# Minibinder variants against a HicB-like antitoxin

The target was the HicB-like antitoxin of toxin-antitoxin system domain-containing protein from Candidatus Berkelbacteria.

Target sequence: MRNSYKKGNITVFVYPENSKFIGVCLELDIVEEGNNLEQVKNILSDAVKTHVEIVIKNKLSKNLLNRPAPKEYWDRFFSYLATIKQMKKNVMQQEVQPTLVSTIPFGSLTPC

Starting binder: MIKVEVERKKTKDRESYYLVVETPSKDADKLLKAVLKQVGLEDYYPKRAFYDDEKKLWVFAVRKR

A model of the two together, with the target as the first chain:
């Protein structure tokens, strides 16, 4: 499904790397970093909201709502999903890095 | 004078701006330098930059160094 001004979904994915946290919005090619999970979550949420608001407010191309992040982030995301699926089948045998995954409909990104 | 729309975004930990610039120019580096000087954000660097070819618009997300 392609994102439009009124309808769409975004995926936010936060993971630890090199003593920092990296947050990615996969559909908008937004990458942020911070010192802890909560900081990155807030920074990323604000960046996504602002990006969507700017695109819609200025009637910019819908292509800007469909800018996939580089492949490495998609690969990491799908690898994480596969890890979660494996954990559901087995007792956890490896430490799993903290991760936040959220899908946000566009309606929740704009005021009323 | 360069036509620039400025959107300020400030969180607890960060201050950034989105700069929307109408131009046929695809020379992002020269354009951004001029725009940052015009709006008084010369201490900022580009985190993201993208061009809307349909609207002939640059969008720069800039953050303070």
């Amino acid at each position: 499904m392609r994102n439009s001004y009124k309808k769409g979904n975004i995926t936010v994915f936060v993971y630890p790397e090199n003593s920092k946290f990296i947050g990615v919005c996969l559909e908008l090619d937004i990458v942020e970093e911070g010192n802890n999970l909560e900081q990155v979550k807030n920074i990323l949420s604000d960046a996504v909201k602002t990006h969507v608001e700017i695109v819609i407010k200025n009637k910019l191309s819908k292509n800007l709502l469909n800018r996939p992040a580089p492949k490495e982030y998609w690969d990491r995301f799908f690898s994480y999903l596969a890890t979660i699926k494996q954990m559901k089948k087995n007792v956890m045998q490896q430490e799993v890095q903290p991760t936040l995954v959220s899908t946000i409909p566009f309606g929740s990104l704009t005021p009323c | 004078m360069i036509k620039v729309e400025v959107e300020r975004k400030k969180t607890k930990d960060r201050e950034s701006y989105y700069l929307v610039v109408e131009t046929p120019s695809k020379d992002a580096d020269k354009l951004l330098k001029a725009v940052l000087k015009q709006v008084g954000l010369e201490d900022y660097y580009p985190k993201r930059a993208f061009y809307d070819d349909e609207k002939k618009l640059w969008v720069f997300a800039v953050r303070k160094r």

All structures and binding changes here were computed from modelled interfaces, not measured.

## Glu7Ser, Arg48Phe and Phe50Leu

Together, Glu7Ser, Arg48Phe and Phe50Leu seemed to hurt predicted binding. They removed salt bridges to target Lys57 and Glu32 and the ring lying against target His51, Leu64 and Arg67. The variant could not be placed reliably, and the starting binder remained the current lead.

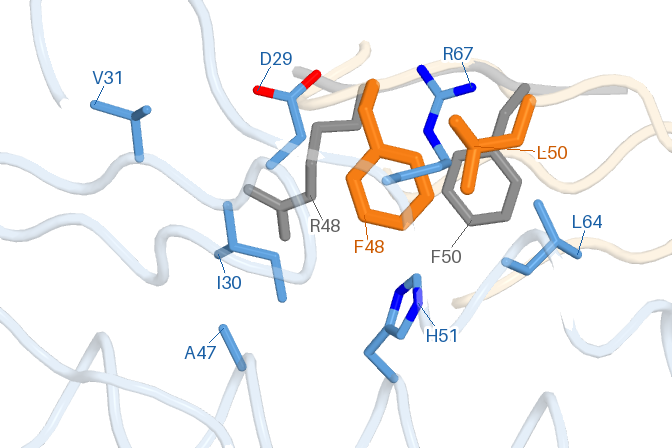
Phe50Leu and Arg48Phe near target Ile30, His51, Leu64 and Arg67, with old side chains gray, new ones orange and target residues blue. Throughout, dashed lines are the polar contacts of just the one model drawn; the text counts only contacts that most of the models share.

## Arg63Gln

With Arg63Gln, the modelled complex was about as tight as before. Neutral glutamine gave up the salt bridge to target Glu32 and found no lasting partner, suggesting that this bridge contributed little. The change was not kept.

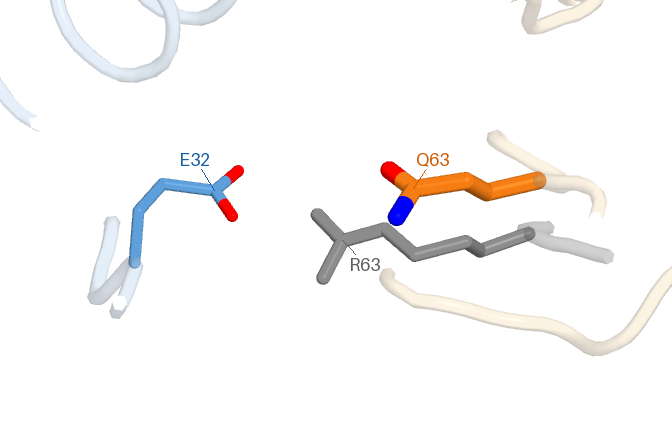
Arg63Gln beside target Glu32.

## Asp52Asn

The Asp52Asn variant was predicted to be a far weaker binder and was dropped. The aspartate had hydrogen-bonded to the backbone of target Ser61 and touched Leu64. Asparagine is similar in size but uncharged, so the carboxylate probably mattered, although the new pose was too uncertain to show how.

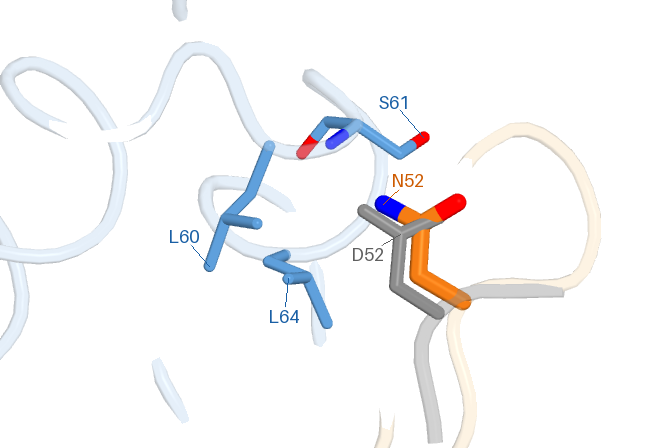
Asp52Asn beside target Leu60, Ser61 and Leu64.

## Ser16Phe

The computed verdict on Ser16Phe was improved binding, and it became the current lead. Serine, on the binder's second strand, had no lasting target contact, whereas phenylalanine reached target Glu32. The added contact surface plausibly helped, even as binder Arg63 lost its bridge to Glu32.

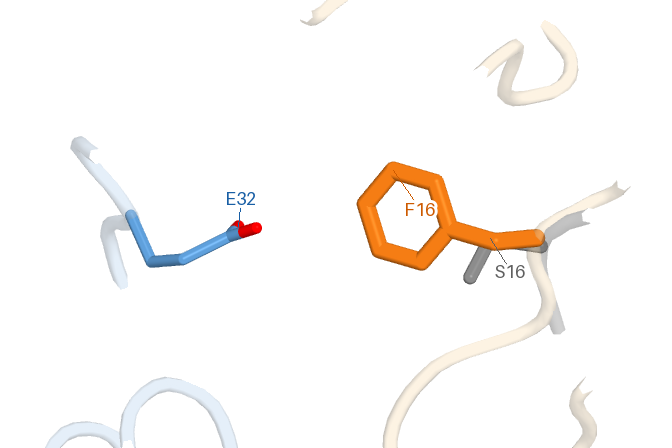
Ser16Phe beside target Glu32.

## Lys9Leu and Val20Ser

Lys9Leu with Val20Ser seemed to hurt predicted binding badly and was discarded. Binder Lys9 had rested on target Thr50 and paired with Glu53, a charge pairing leucine cannot make. Val20 had only grazed target Asn58, but serine may have destabilized its strand. No dependable pose emerged, and neither change could be singled out.

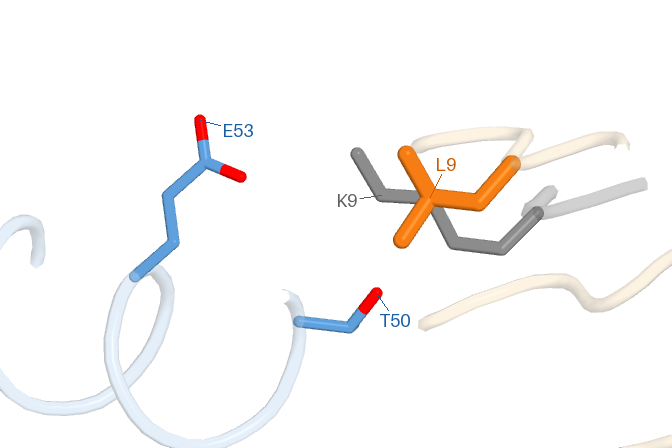
Lys9Leu beside target Thr50 and Glu53.

## Glu5Thr, Glu7Ile and Phe16Leu

The complex bearing Glu5Thr, Glu7Ile and Phe16Leu was likely looser than with the current lead, which stayed. Binder position 5 lost a faint contact with target Asn58, and position 7 traded its bridge to target Lys57 for nonpolar contact with Ile54. The smaller Leu16 hardly reached target Glu32. Any of these could have contributed.

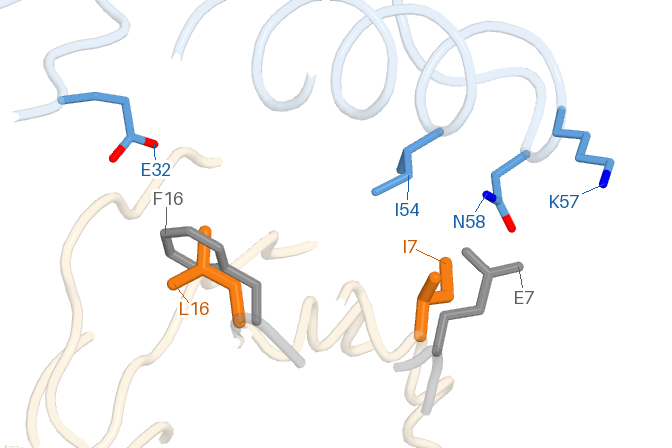
Glu7Ile and Phe16Leu with target Glu32, Ile54, Lys57 and Asn58.

## Glu7Asn, Lys9Glu and Leu57Phe

The variant with Glu7Asn, Lys9Glu and Leu57Phe was the weaker binder in the model and was set aside. Phe57 kept the contact with target Leu60, but binder positions 7 and 9 lost their bridges to target Lys57 and Glu53. Glu9 may also have been repelled by Glu53, and the binder's neighbouring loop lost contacts.

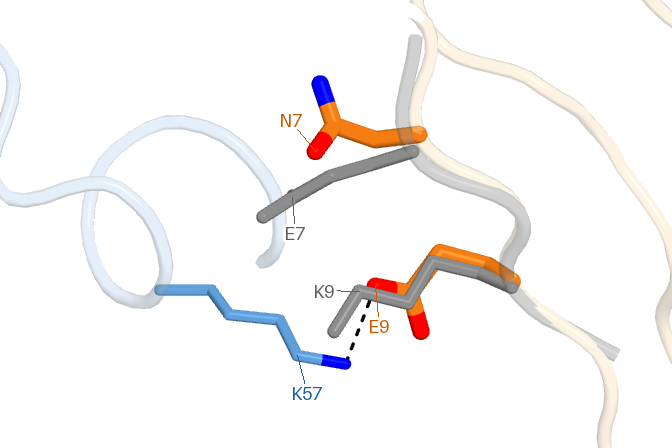
Lys9Glu and Glu7Asn with target Lys57, the old binder overlaid on the new pose.

## Asp13Tyr and Leu57Arg

For Asp13Tyr with Leu57Arg, the prediction was improved binding, and both were carried forward. In the binder's loop, tyrosine gave up a hydrogen bond to target Gln39 but spread across Gln39, Asn42 and Ile43. Arginine's long side chain preserved the contact with target Leu60. Broader coverage of the target's helix may have helped, but the changes were not tested separately.

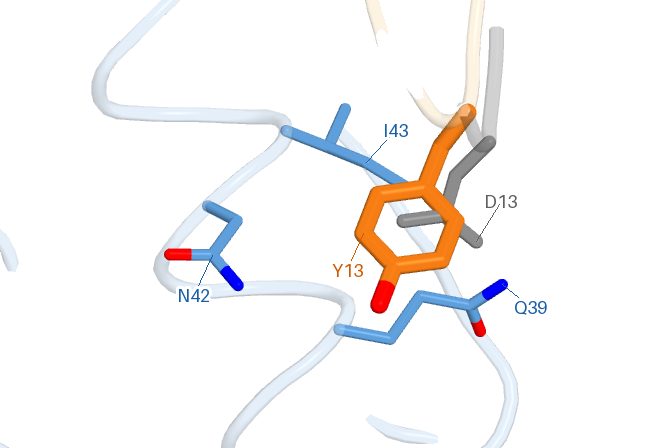
Asp13Tyr beside target Gln39, Asn42 and Ile43.

## Phe50Ala

Phe50Ala seemed to hurt predicted binding severely and was rejected. A methyl group could hardly replace a ring spanning target His51, Leu64 and Arg67, and it offered no polar interaction in exchange. That may explain why the model could not settle on a pose.

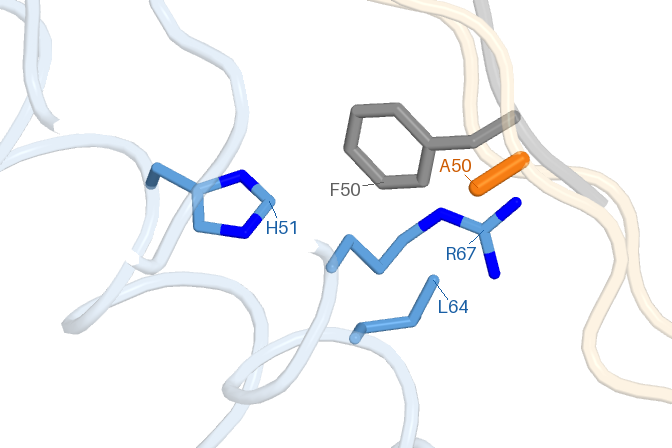
Phe50Ala beside target His51, Leu64 and Arg67.

## Arg48Asn

Arg48Asn gave a complex that was likely looser, so the current lead stood. Arginine had lain against target Ile30 and bridged to Glu32, while asparagine only brushed Asp29 and Ile30. Binder Arg63 regained its own bridge to Glu32, which apparently did not make up for a short, polar side chain making so little contact.

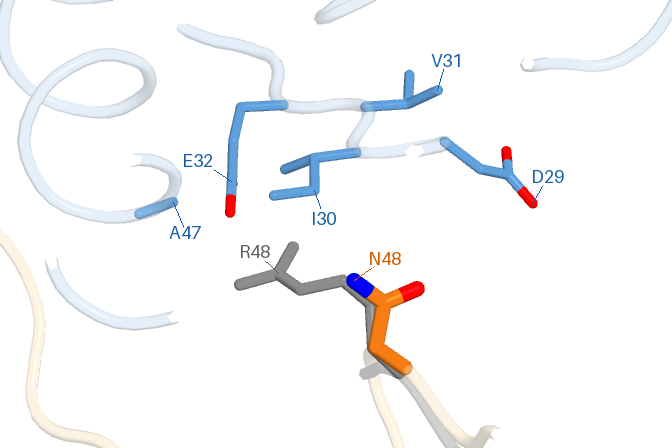
Arg48Asn near target Asp29, Ile30 and Glu32.

## Phe50Ser

The Phe50Ser variant was predicted to bind neither more nor less strongly and was not adopted. Serine left target His51 and Leu64 but hydrogen-bonded to Arg67. Binder Arg14 also gained a bridge to target Glu32, and binder Lys47 bonded to the backbone of target Val31. These polar contacts may have offset the missing ring, as alanine could not.

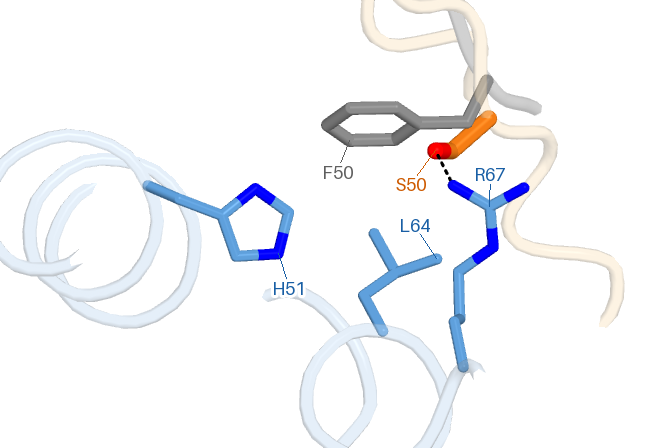
Phe50Ser beside target His51, Leu64 and Arg67.

## Glu7Lys

The modelled verdict on Glu7Lys was sharply reduced binding, and it went no further. Glutamate had touched target Ile54 and paired with Lys57, whereas lysine lay against Asn58, possibly repelled by Lys57. The binder shifted, and its Arg48 and Phe50 lost contact with target Glu32 and His51, respectively.

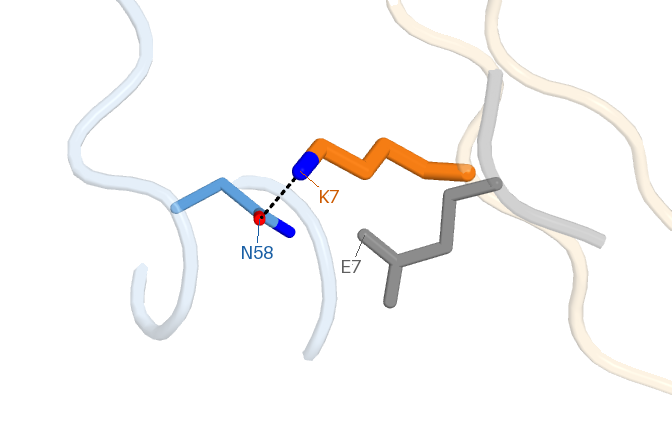
Glu7Lys beside target Asn58, the old binder overlaid on the new pose.

## Tyr18Ile

Tyr18Ile seemed very damaging to predicted binding and was not kept. Tyrosine had covered target Thr50 and Ile54, but isoleucine reached only Ile54. Binder Glu7 and Lys9 also lost contact with those two residues, suggesting that the ring helped seat the binder's sheet on the helix.

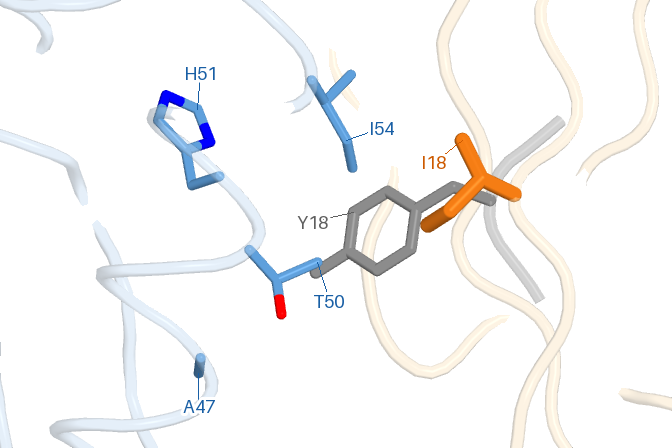
Tyr18Ile near target Thr50, His51 and Ile54.

## Arg48Ile

The complex bearing Arg48Ile was likely tighter, and this variant became the current lead. Isoleucine left target Ile30 and Glu32 to rest against Arg67. The binder shifted, bringing its Tyr13 and Phe16 onto target Asp46, while its Arg14 bridged to Glu32. Nonpolar bulk and the new seating, rather than loss of charge alone, probably separated this result from asparagine's.

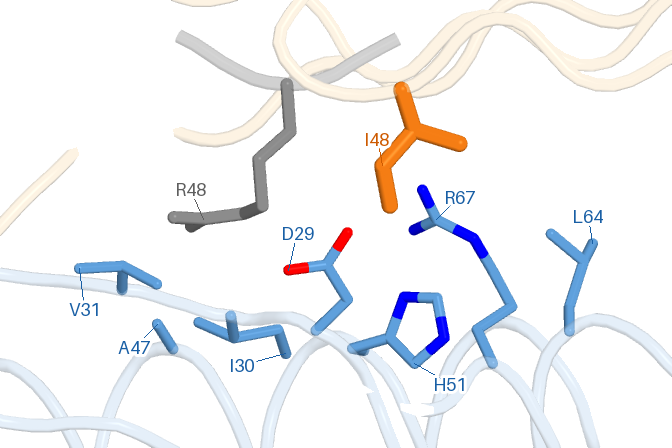
Arg48Ile near target Ile30, His51, Leu64 and Arg67.

## Thr11Gly and Arg57Ile

Built from that design, the Thr11Gly and Arg57Ile variant was a much weaker predicted binder and was dropped. Glycine lost threonine's hydrogen bond to target Asp46 and may have loosened the binder's loop. Isoleucine touched target Leu60 but lost the bond arginine now made to the backbone of target Lys59. Their separate effects were unresolved.

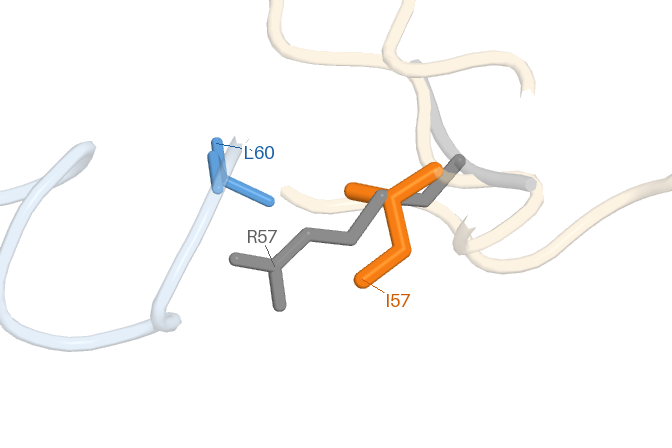
Arg57Ile beside target Leu60, the old binder overlaid on the new pose.

## Glu5Lys, Glu7Tyr and Arg14Ala

The computed verdict on Glu5Lys, Glu7Tyr and Arg14Ala was improved binding, and all three entered the current lead. Binder position 5 had no lasting contact before or after. Tyr7 gave up the bridge to target Lys57 and covered Ile54 and Asn58. Ala14 merely grazed target Asp46, and binder Lys47 took over the bridge to Glu32. The new ring may have helped, but it was never tested alone.

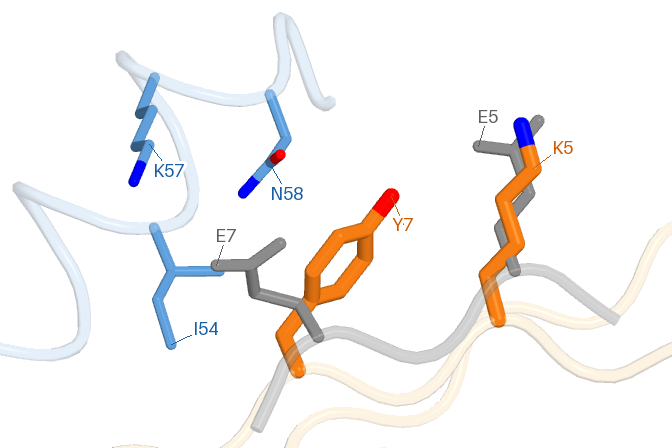
Glu7Tyr and Glu5Lys near target Ile54, Lys57 and Asn58.

## Tyr13Arg and Ile48Asp

Tyr13Arg with Ile48Asp seemed to hurt predicted binding greatly and was discarded. It removed a tyrosine hydrogen-bonded to target Asn42 and the nonpolar contact with target Arg67. Asp48 may also have clashed in charge with target Asp29 and Glu32, but the pose was too uncertain to tell.

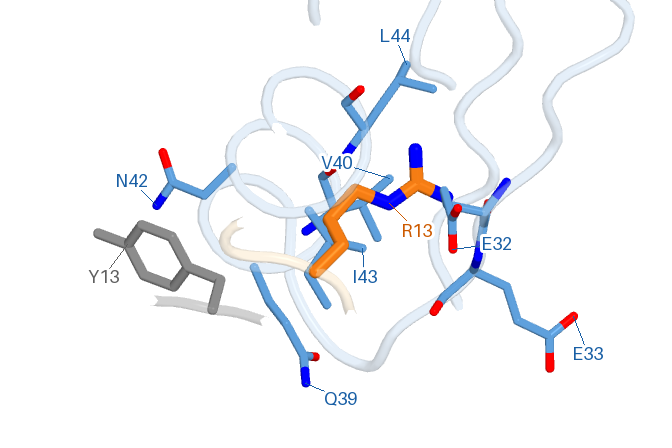
Tyr13Arg near target Gln39, Asn42 and Ile43, the variant overlaid on the earlier pose.

## Arg57Tyr

With Arg57Tyr, the complex was likely no different in strength, and arginine was retained. Tyrosine lay against target Leu60 and hydrogen-bonded to the backbone of Ser61 instead of Lys59. One bond to this target loop apparently served as well as another.

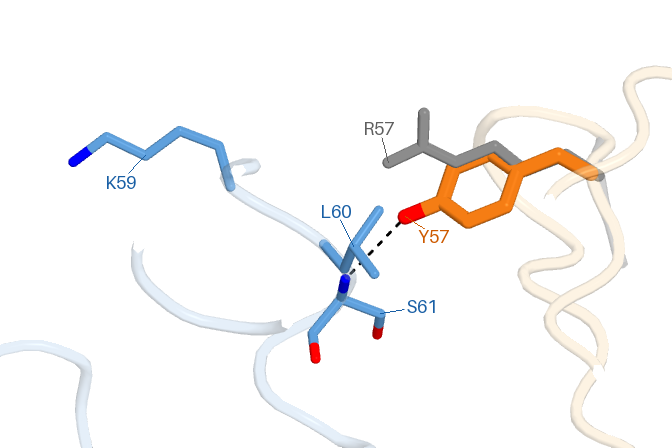
Arg57Tyr beside target Lys59, Leu60 and Ser61.

## The final design

The best design carried Glu5Lys, Glu7Tyr, Asp13Tyr, Arg14Ala, Ser16Phe, Arg48Ile and Leu57Arg. It was predicted to bind far better than the starting binder, with a confidently modelled interface.

Final binder: MIKVKVYRKKTKYAEFYYLVVETPSKDADKLLKAVLKQVGLEDYYPKIAFYDDEKKRWVFAVRKR

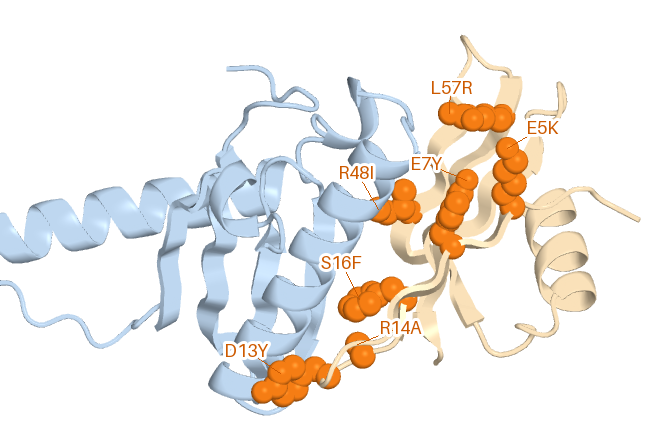
The final complex, with the target pale blue, the binder pale orange and changed side chains as orange spheres.

## What the predictions favored

Along the target helix from Asn42 to Asn58, the predictions favored aromatic side chains. Binder Phe16 covered Asp46, Ala47 and Thr50, and binder Tyr18 met His51 and Ile54; both were supported by single changes. Binder Tyr7 and Tyr13 covered the ends, though they arrived with other changes. Binder Lys9 and Thr11 supplied polar partners for target Glu53 and Asp46, and were only replaced in combinations, all of which fared worse.

Around target Lys59 to Arg67, the model preferred nonpolar isoleucine at binder position 48 and aspartate at 52. Position 50 accepted phenylalanine or a hydrogen-bonding serine, and 57 accepted arginine or tyrosine bonded to the target backbone. Salt bridges to target Glu32 appeared largely interchangeable.

The clearest things to avoid in the binder were lysine at 7, isoleucine at 18, asparagine at 48 or 52, and alanine at 50.